# Minibinder variants against a bacterial DUF5615 domain-containing protein

An arginine, the last of three at alternating positions along one strand, marks the site on this bacterial DUF5615 domain-containing protein. The site also takes in an alanine-rich helical stretch and a loop near the C-terminus. The binder is a helical minibinder of 93 residues. All structures and binding effects described here are computed, with none measured.

Target sequence: MKLLVDMNLSPRWVDVLADAGIEAAHWSAVGAFNAQDSEIMAYASASNCVGLTHDLDFGAILAATHGEKPSVVQIRAEDVSPDAIGKQIVIALRQMASELEEGALLTVDPNRTRLRLLPLQLRG

Starting design: SNFLEDMRKYIKNPENLKNLAFNISLELLIQDEDEDDEELEERLRKEFLNASKAEMAKIFKEAFEKYMKRSGKKKKVKLLKKIYDVVVKALEQ

The two are predicted to dock like this:
Amino acid sequence: MKLLVDMNLSPRWVDVLADAGIEAAHWSAVGAFNAQDSEIMAYASASNCVGLTHDLDFGAILAATHGEKPSVVQIRAEDVSPDAIGKQIVIALRQMASELEEGALLTVDPNRTRLRLLPLQLRG
Amino acid sequence: SNFLEDMRKYIKNPENLKNLAFNISLELLIQDEDEDDEELEERLRKEFLNASKAEMAKIFKEAFEKYMKRSGKKKKVKLLKKIYDVVVKALEQ
């Protein structure tokens, strides 16, 4: 499992994830700093990376593409720094690793996590 | 690279439009409602399964308005607003 960290999150996430044994890259080392969210998502899909973001746009893109990838971890917290939520994110990544490898949207806030399997569907 | 145009093609299918409107409405409301996330999803699913385009438009617009009110100015919504405009236009056709 390899993470792709969005431009809106600290590059320190790469070091924090590496310390936890999780490979990651920050978008600033991969592509243009002004890339659209759809471009970042397309790269994550092509590279089999899991997107790490606090942007709702990634979830909206997943819904619109009806795709099985990329998996996305959304942080929904006021403080998205590794110091504030890093331990919780690492725990969630380890617990949901199989789901994230197969395709999932994982939403994390300080109090809870929510997992949705991809593709995102209206289902009876 | 023309994501919005691909989305417009995708939602020409009425079931794809319904699926997209449902999923975005859910993501706009999740964790910003006082309902449990599973209860919210089940309620929205029931509302969307037999909804007319007009009913879906109402639900989708209300979800977006609630999200914008709670989020304030901190959210980057440029792409989300463009997605909103495309979906609403399709639902109101």
């Amino acid at each position: 499992m390899k993470l792709l960290v969005d431009m809106n999150l600290s590059p320190r996430w790469v070091d924090v994830l590496a310390d936890a044994g999780i490979e990651a890259a920050h978008w600033s080392a991969v592509g243009a700093f002004n890339a659209q969210d759809s471009e970042i998502m397309a790269y994550a899909s092509a590279s089999n990376c899991v997107g790490l973001t606090h942007d709702l746009d990634f979830g909206a893109i997943l819904a619109a593409t009806h795709g099985e990838k990329p998996s996305v971890v959304q942080i929904r917290a006021e403080d998205v720094s590794p110091d504030a939520i890093g331990k919780q994110i690492v725990i969630a990544l380890r617990q949901m690793a199989s789901e994230l490898e197969e395709g999932a949207l994982l939403t994390v806030d300080p109090n809870r996590t929510r997992l949705r399997l991809l593709p995102l569907q209206l289902r009876g | 690279s023309n994501f919005l145009e691909d989305m417009r093609k995708y939602i020409k299918n009425p079931e794809n439009l319904k699926n997209l409107a449902f999923n975005i409405s859910l993501e706009l409301l999740i964790q910003d409602e006082d309902e449990d996330d599973e209860e919210l999803e089940e309620r929205l699913r029931k509302e969307f399964l037999n909804a007319s385009k007009a009913e879906m438009a109402k639900i989708f617009k209300e979800a977006f308005e609630k999200y914008m009110k709670r989020s304030g100015k901190k959210k980057k919504v440029k792409l989300l607003k463009k997605i909103y405009d495309v979906v609403v236009k399709a639902l109101e056709q």

Each variant is made from the current lead and compared with it. The first lead is the starting design, which has no reliably predicted position on the target.

## p.Gln31Glu

The swap p.Gln31Glu is predicted to be neutral. It puts a negative charge on binder helix 2 with little change in shape. Neither version settles into a dependable pose, so there are no contacts to compare, and the starting design remains the current lead.

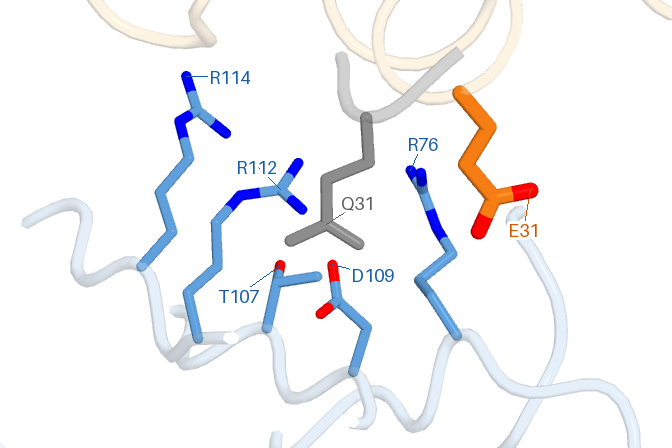
Binder swap p.Gln31Glu, with the old side chain in gray, the new one in orange, and target Arg76, Arg112 and Arg114 among the residues in blue. The close-ups each come from a single predicted structure, whose polar contacts are dashed; only those that persist from model to model count as bonds in the text.

## p.Asp37Pro + p.Glu38Asp

With p.Asp37Pro + p.Glu38Asp, computed binding goes up. The binder now takes a defined pose, in which Pro37, at the start of helix 3, rests against target Arg112 and Arg114, and binder Asp38 forms salt bridges with both. Proline often suits the first turn of a helix and may help position the neighboring carboxylate, though the two effects cannot be separated. Both swaps are carried forward.

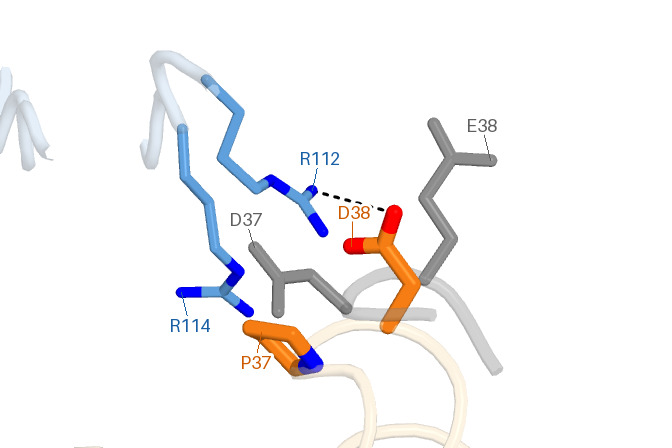
Binder swaps p.Asp37Pro + p.Glu38Asp with target Arg112 and Arg114.

## p.Asn23Met

In helix 2, p.Asn23Met is predicted to weaken binding. Binder Asn23 hydrogen-bonds to target Arg116 and to the backbone of target Leu120. Methionine lies against target Leu120, Gln121 and Leu122 but makes neither bond, and binder Asn19 also loses its bond to the Leu120 backbone. Nonpolar contact seems a poor substitute for the amide's hydrogen bonds, and Asn23 stays.

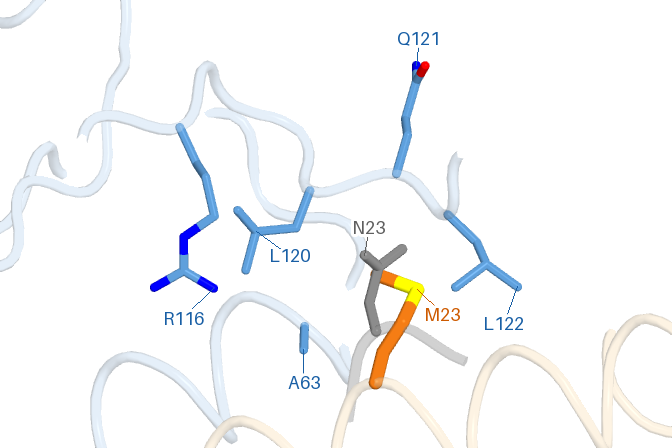
Binder swap p.Asn23Met with target Ala63, Arg116 and Leu120 through Leu122.

## p.Phe3Tyr + p.Leu79Met

The variant p.Phe3Tyr + p.Leu79Met is expected to be a weaker binder. In the current lead, Phe3 of helix 1 covers target Ala64 and Thr65, while Leu79 of binder helix 5 meets target Ser38 and Ile61. The variant cannot be placed reliably, so its contacts are unknown. Either a hydroxyl on a largely nonpolar patch or the loss of leucine's branched shape could be responsible. Neither swap is kept.

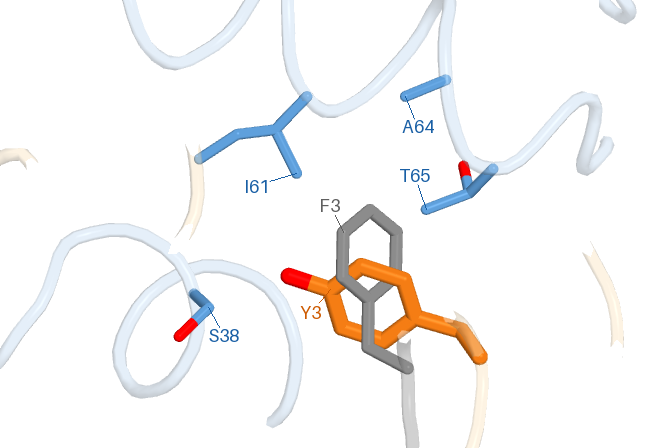
Binder swap p.Phe3Tyr with target Ser38, Ile61, Ala64 and Thr65.

## p.Asn19Trp + p.Gln31Phe

Computed binding stays about level with p.Asn19Trp + p.Gln31Phe, both in helix 2. Binder position 19 trades hydrogen bonds to the backbone of target Leu120 and Leu122 for contact with target Arg123. Binder Phe31 still touches target Leu56 and also reaches Gln74 and Arg76.

The pose shifts, giving binder Glu27 a salt bridge to target Arg114 but bringing binder Glu33 near the like charge of target Glu78 and removing some packing on target Leu120 and Leu122. Gains and losses appear to cancel, and the current lead is unchanged.

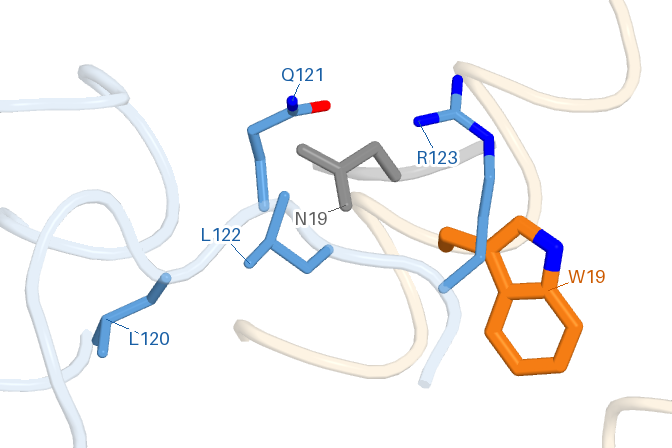
Binder swap p.Asn19Trp with target Leu120 through Arg123.

## p.Ile30Gln + p.Glu41Gln

Together, p.Ile30Gln + p.Glu41Gln are predicted to be deleterious. Before the swaps, the backbone of binder Ile30 in helix 2 hydrogen-bonds to target Arg76, and binder Glu41 in helix 3 forms a salt bridge with target Arg114. Afterwards the pose is too uncertain to read. Removing a charge opposite the arginines is a plausible cause, but losing the hydrophobic isoleucine could also matter. Both swaps are dropped.

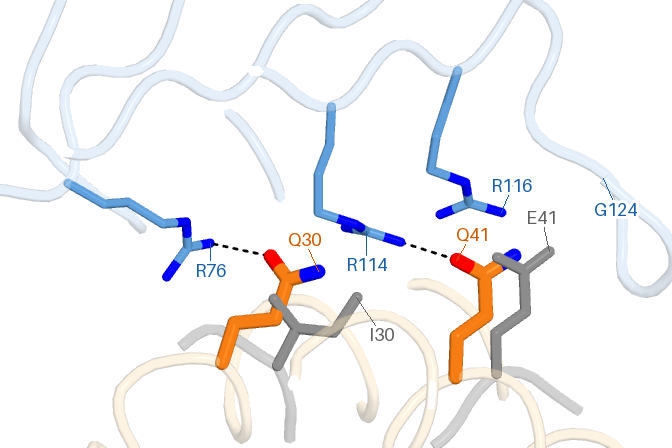
Binder swaps p.Ile30Gln + p.Glu41Gln with target Arg76, Arg114, Arg116 and Gly124.

## p.Leu80Met

The helix 5 swap p.Leu80Met is predicted to boost binding greatly. Binder Leu80 sits against target Asp57, whereas Met80 only grazes target Ala60 and Ile61. Hydrogen bonds appear elsewhere, from binder Gln31 to target Asp57 and from binder Tyr10 to target His66. Moving a branched hydrophobic group away from the aspartate may free it for a polar partner, since methionine's own light contacts hardly explain so large a gain. Met80 joins the current lead.

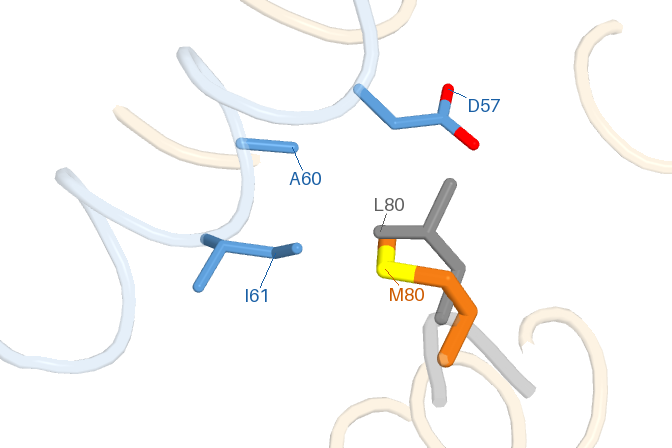
Binder swap p.Leu80Met with target Asp57, Ala60 and Ile61.

## p.Phe3Met

In helix 1, p.Phe3Met is predicted to be beneficial. The binder's phenylalanine touches target Ala64 and Thr65, while methionine keeps only Thr65, and the hydrogen bond from binder Tyr10 to target His66 disappears. These contacts do not explain the gain, although a flexible nonpolar chain may fit more easily than a rigid ring. The swap is carried forward.

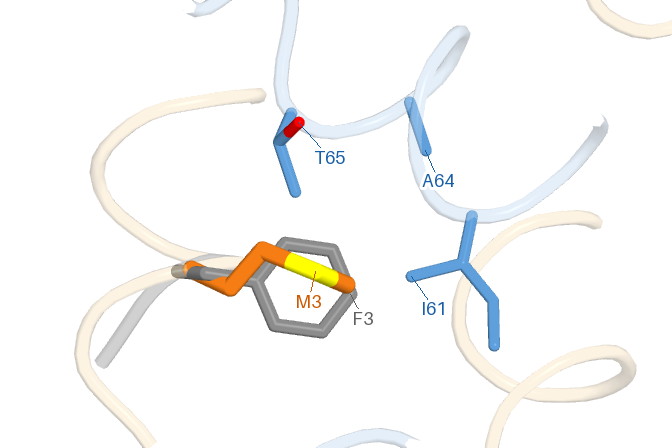
Binder swap p.Phe3Met with target Ile61, Ala64 and Thr65.

## p.Gln31Arg

Computed binding goes down with p.Gln31Arg. In the current lead, Gln31 lies against target Leu56 and hydrogen-bonds both to that residue's backbone and to target Asp57. Arginine loses these bonds and merely brushes target Leu56 and Arg76. It forms no salt bridge with the aspartate, perhaps because it is too long for the space. Gln31 is retained.

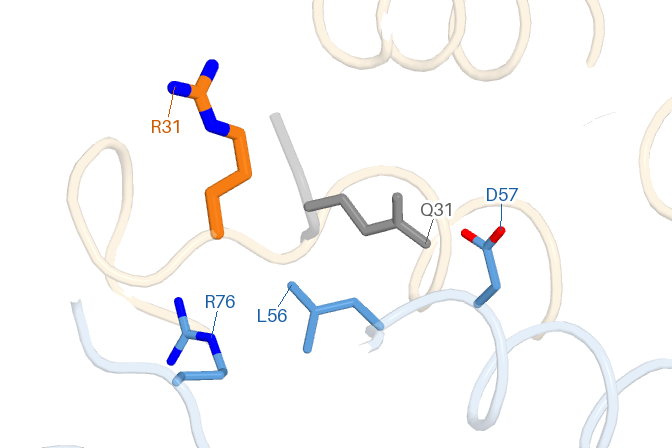
Binder swap p.Gln31Arg with target Leu56, Asp57 and Arg76.

## p.Asn23Trp + p.Ile24Lys

The helix 2 variant p.Asn23Trp + p.Ile24Lys is expected to be a much weaker binder. Its Trp23 contacts target Ala63, Arg116 and Leu120 without asparagine's hydrogen bonds. Where binder Ile24 covers target Ala63 and Ala64, lysine instead touches target Ala60 and forms a salt bridge with target Asp57.

Binder Glu27 also loses its salt bridge to target Arg116 and its contact with target Ala60. The new charge pair apparently cannot offset the disruption, though neither swap can be blamed alone. The current lead stands.

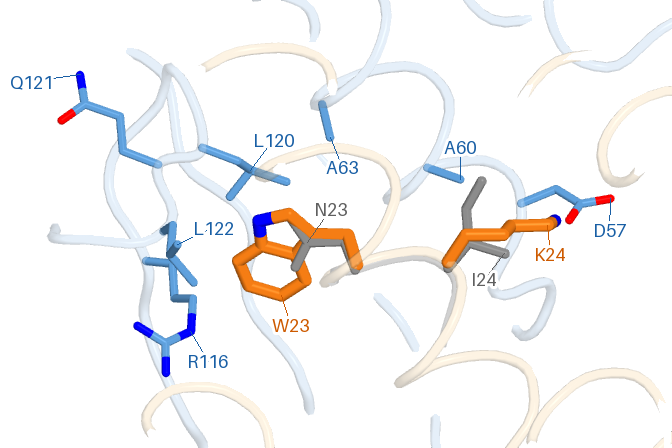
Binder swaps p.Asn23Trp + p.Ile24Lys, with the old binder overlaid on the new pose, beside target Asp57, Ala60, Ala63, Arg116 and Leu120.

## p.Phe22Tyr + p.Arg45Glu

The pair p.Phe22Tyr + p.Arg45Glu is predicted to be neutral. Binder positions 22 in helix 2 and 45 in helix 3 both lean on target Leu122 before and after. That contact survives an added hydroxyl and a charge reversal, which suggests it relies on the carbon portions of the side chains. Neither swap is adopted.

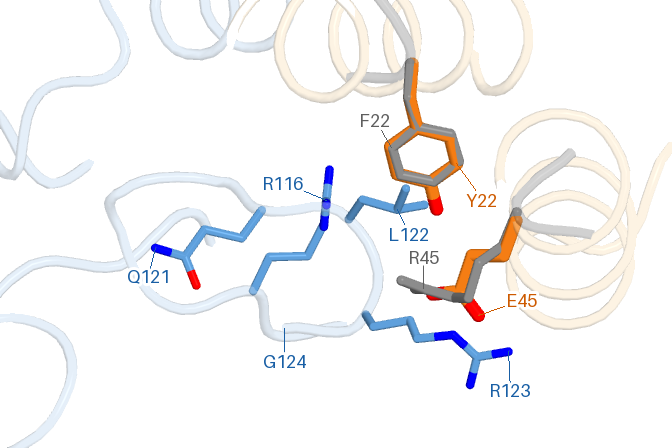
Binder swaps p.Phe22Tyr + p.Arg45Glu with target Arg116 and Gln121 through Gly124.

## p.Gln31Ser

The swap p.Gln31Ser is predicted to diminish binding. Serine still touches target Leu56, but glutamine's hydrogen bonds to the Leu56 backbone and to target Asp57 are gone. Although polar, serine is probably too short to reach these partners. The current lead keeps Gln31.

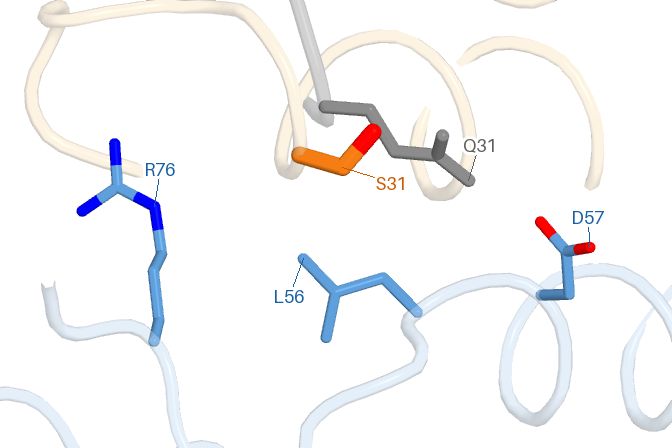
Binder swap p.Gln31Ser with target Leu56, Asp57 and Arg76.

## p.Gln31Glu on the current lead

Made in this background, p.Gln31Glu is predicted to weaken binding. Glutamate stays against target Leu56 and gains a salt bridge with target Arg76, but both glutamine hydrogen bonds vanish, and binder Leu28 leaves target Ala60. A likely reason is that a carboxylate cannot donate hydrogen bonds to a backbone carbonyl or an aspartate. The same swap may be neutral in the starting design because that design has no settled bonds to lose. It is not kept.

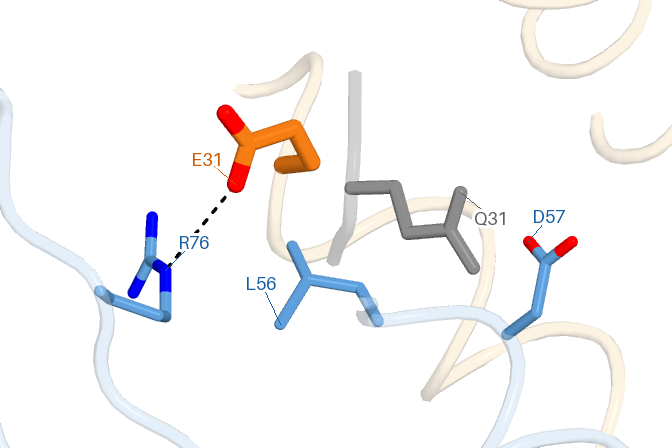
Binder swap p.Gln31Glu with target Leu56, Asp57 and Arg76.

## p.Asn23Glu

With p.Asn23Glu, computed binding goes down sharply. Glutamate forms a salt bridge with target Arg116 and hydrogen-bonds to the backbone of target Gln121 and Leu122. However, the target Leu120 backbone loses its bonds to binder positions 23 and 19. Binder Leu28 also parts from target Ala60, and binder Lys76 from its salt bridge with target Asp55.

Every replacement of binder Asn23 lacks the Leu120 backbone bond, suggesting that this bond helps seat helix 2 in a way other contacts cannot. Asn23 stays.

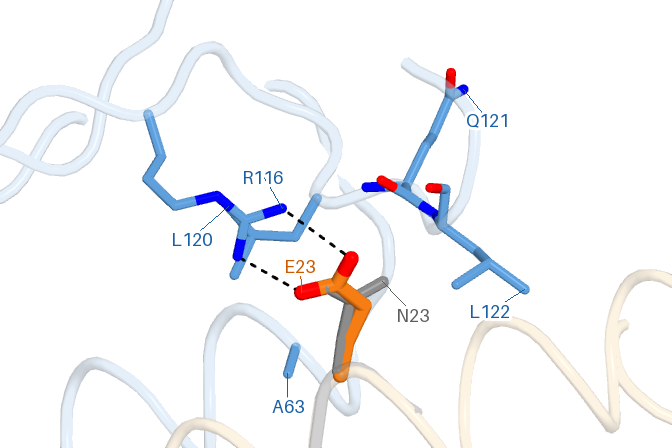
Binder swap p.Asn23Glu with target Ala63, Arg116 and Leu120 through Leu122.

## p.Asp36Leu

In the loop before binder helix 3, p.Asp36Leu is predicted to be deleterious. Aspartate forms a salt bridge with target Arg112, which leucine hardly reaches, and binder Asp38 loses its own bridge to that arginine. The two aspartates seem to hold it cooperatively, so removing one costs both interactions. Asp36 is retained.

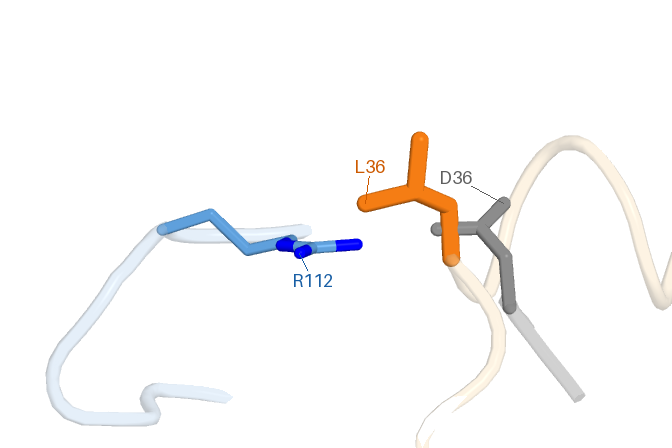
Binder swap p.Asp36Leu with target Arg112.

## p.Leu20Met + p.Arg45Ala

The combination p.Leu20Met + p.Arg45Ala is predicted to strengthen binding. In binder helix 2, Met20 rests on target Ala64 just as leucine does. In binder helix 3, Ala45 only skims target Leu122 and Arg123, where arginine presses against Leu122.

Methionine may fit the alanine surface better, or removing a positive charge near target Arg123 may help, although the neutral variant containing p.Arg45Glu also removes that charge. The contacts do not settle the matter, and both swaps enter the current lead.

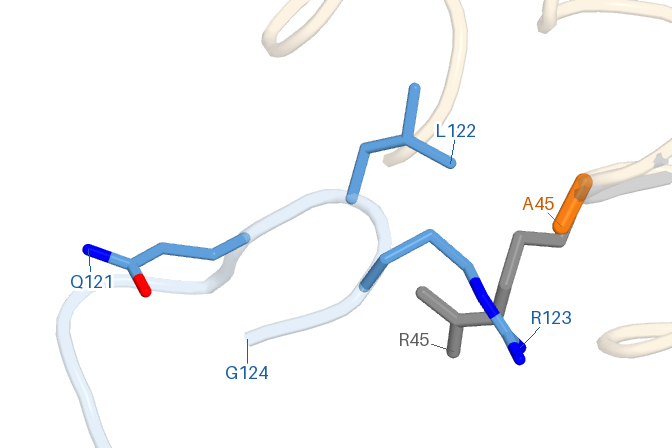
Binder swap p.Arg45Ala with target Gln121 through Gly124.

## p.Phe48Met

Computed binding is essentially unchanged by p.Phe48Met. Binder Phe48 in helix 3 makes only glancing contact with target Leu122, and methionine has no persistent partner on the target. The position appears peripheral, and the current lead keeps Phe48.

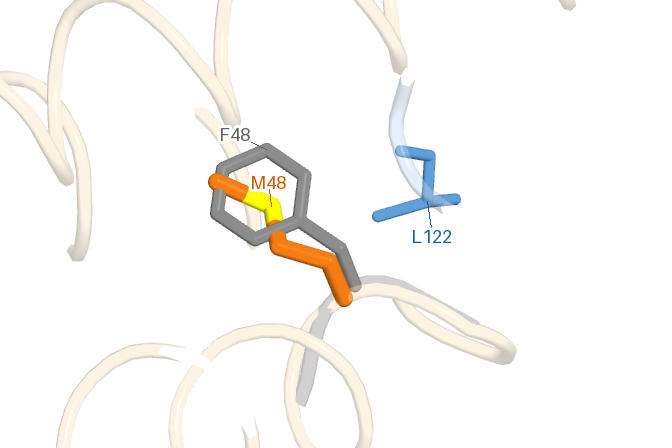
Binder swap p.Phe48Met with target Leu122.

## p.Phe3Met + p.Leu20Met + p.Asp37Pro + p.Glu38Asp + p.Arg45Ala + p.Leu80Met

The best design overall carries these six swaps. It is expected to be a much stronger binder than the starting design, and its interface is predicted with confidence.

Final design: SNMLEDMRKYIKNPENLKNMAFNISLELLIQDEDEDPDELEERLAKEFLNASKAEMAKIFKEAFEKYMKRSGKKKKVKLMKKIYDVVVKALEQ

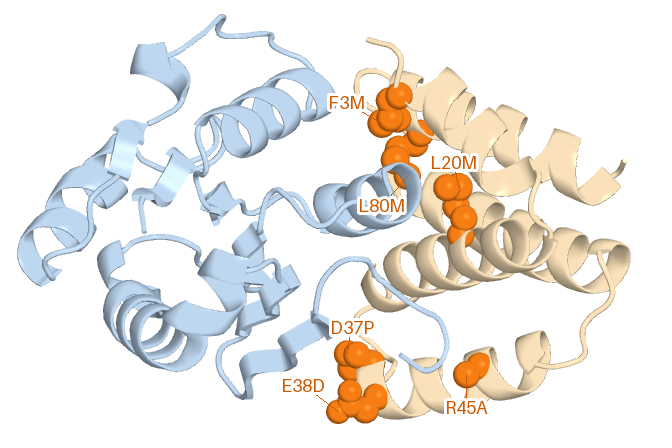
The whole final complex, with the target in pale blue, the binder in pale orange and side chains that differ from the start as orange spheres.

## What this target wants from a binder

Along binder helix 2, the predictions favor neutral amides that bond to the target backbone. Asn23 engages target Leu120 and Arg116, with binder Asn19 bonding to the same loop, and binder Gln31 links target Leu56 and Asp57.

Opposite the target's arginine strand, they favor acidic side chains. Binder Asp36 pairs with target Arg112, binder Asp38 with Arg112 and Arg114, binder Glu41 with Arg114 and Arg116, and binder Glu27 with Arg116. Binder Pro37 begins helix 3 in the midst of these acids.

Over the target's helical patch from Ala60 to Thr65, they favor nonpolar side chains, with methionine at binder positions 3, 7, 20 and 80 alongside Ile24, Leu28, Leu79 and Ile83. Of these methionines, only Met3 and Met80 are supported by single swaps. Binder positions 22, 45 and 48, around target Leu122, appear more tolerant.

The predictions argue against replacing binder Asn23, placing a charged or short residue at binder position 31, and removing acids that face the arginines. A new salt bridge is a poor trade in these models when it displaces a well-placed hydrogen bond to the target backbone.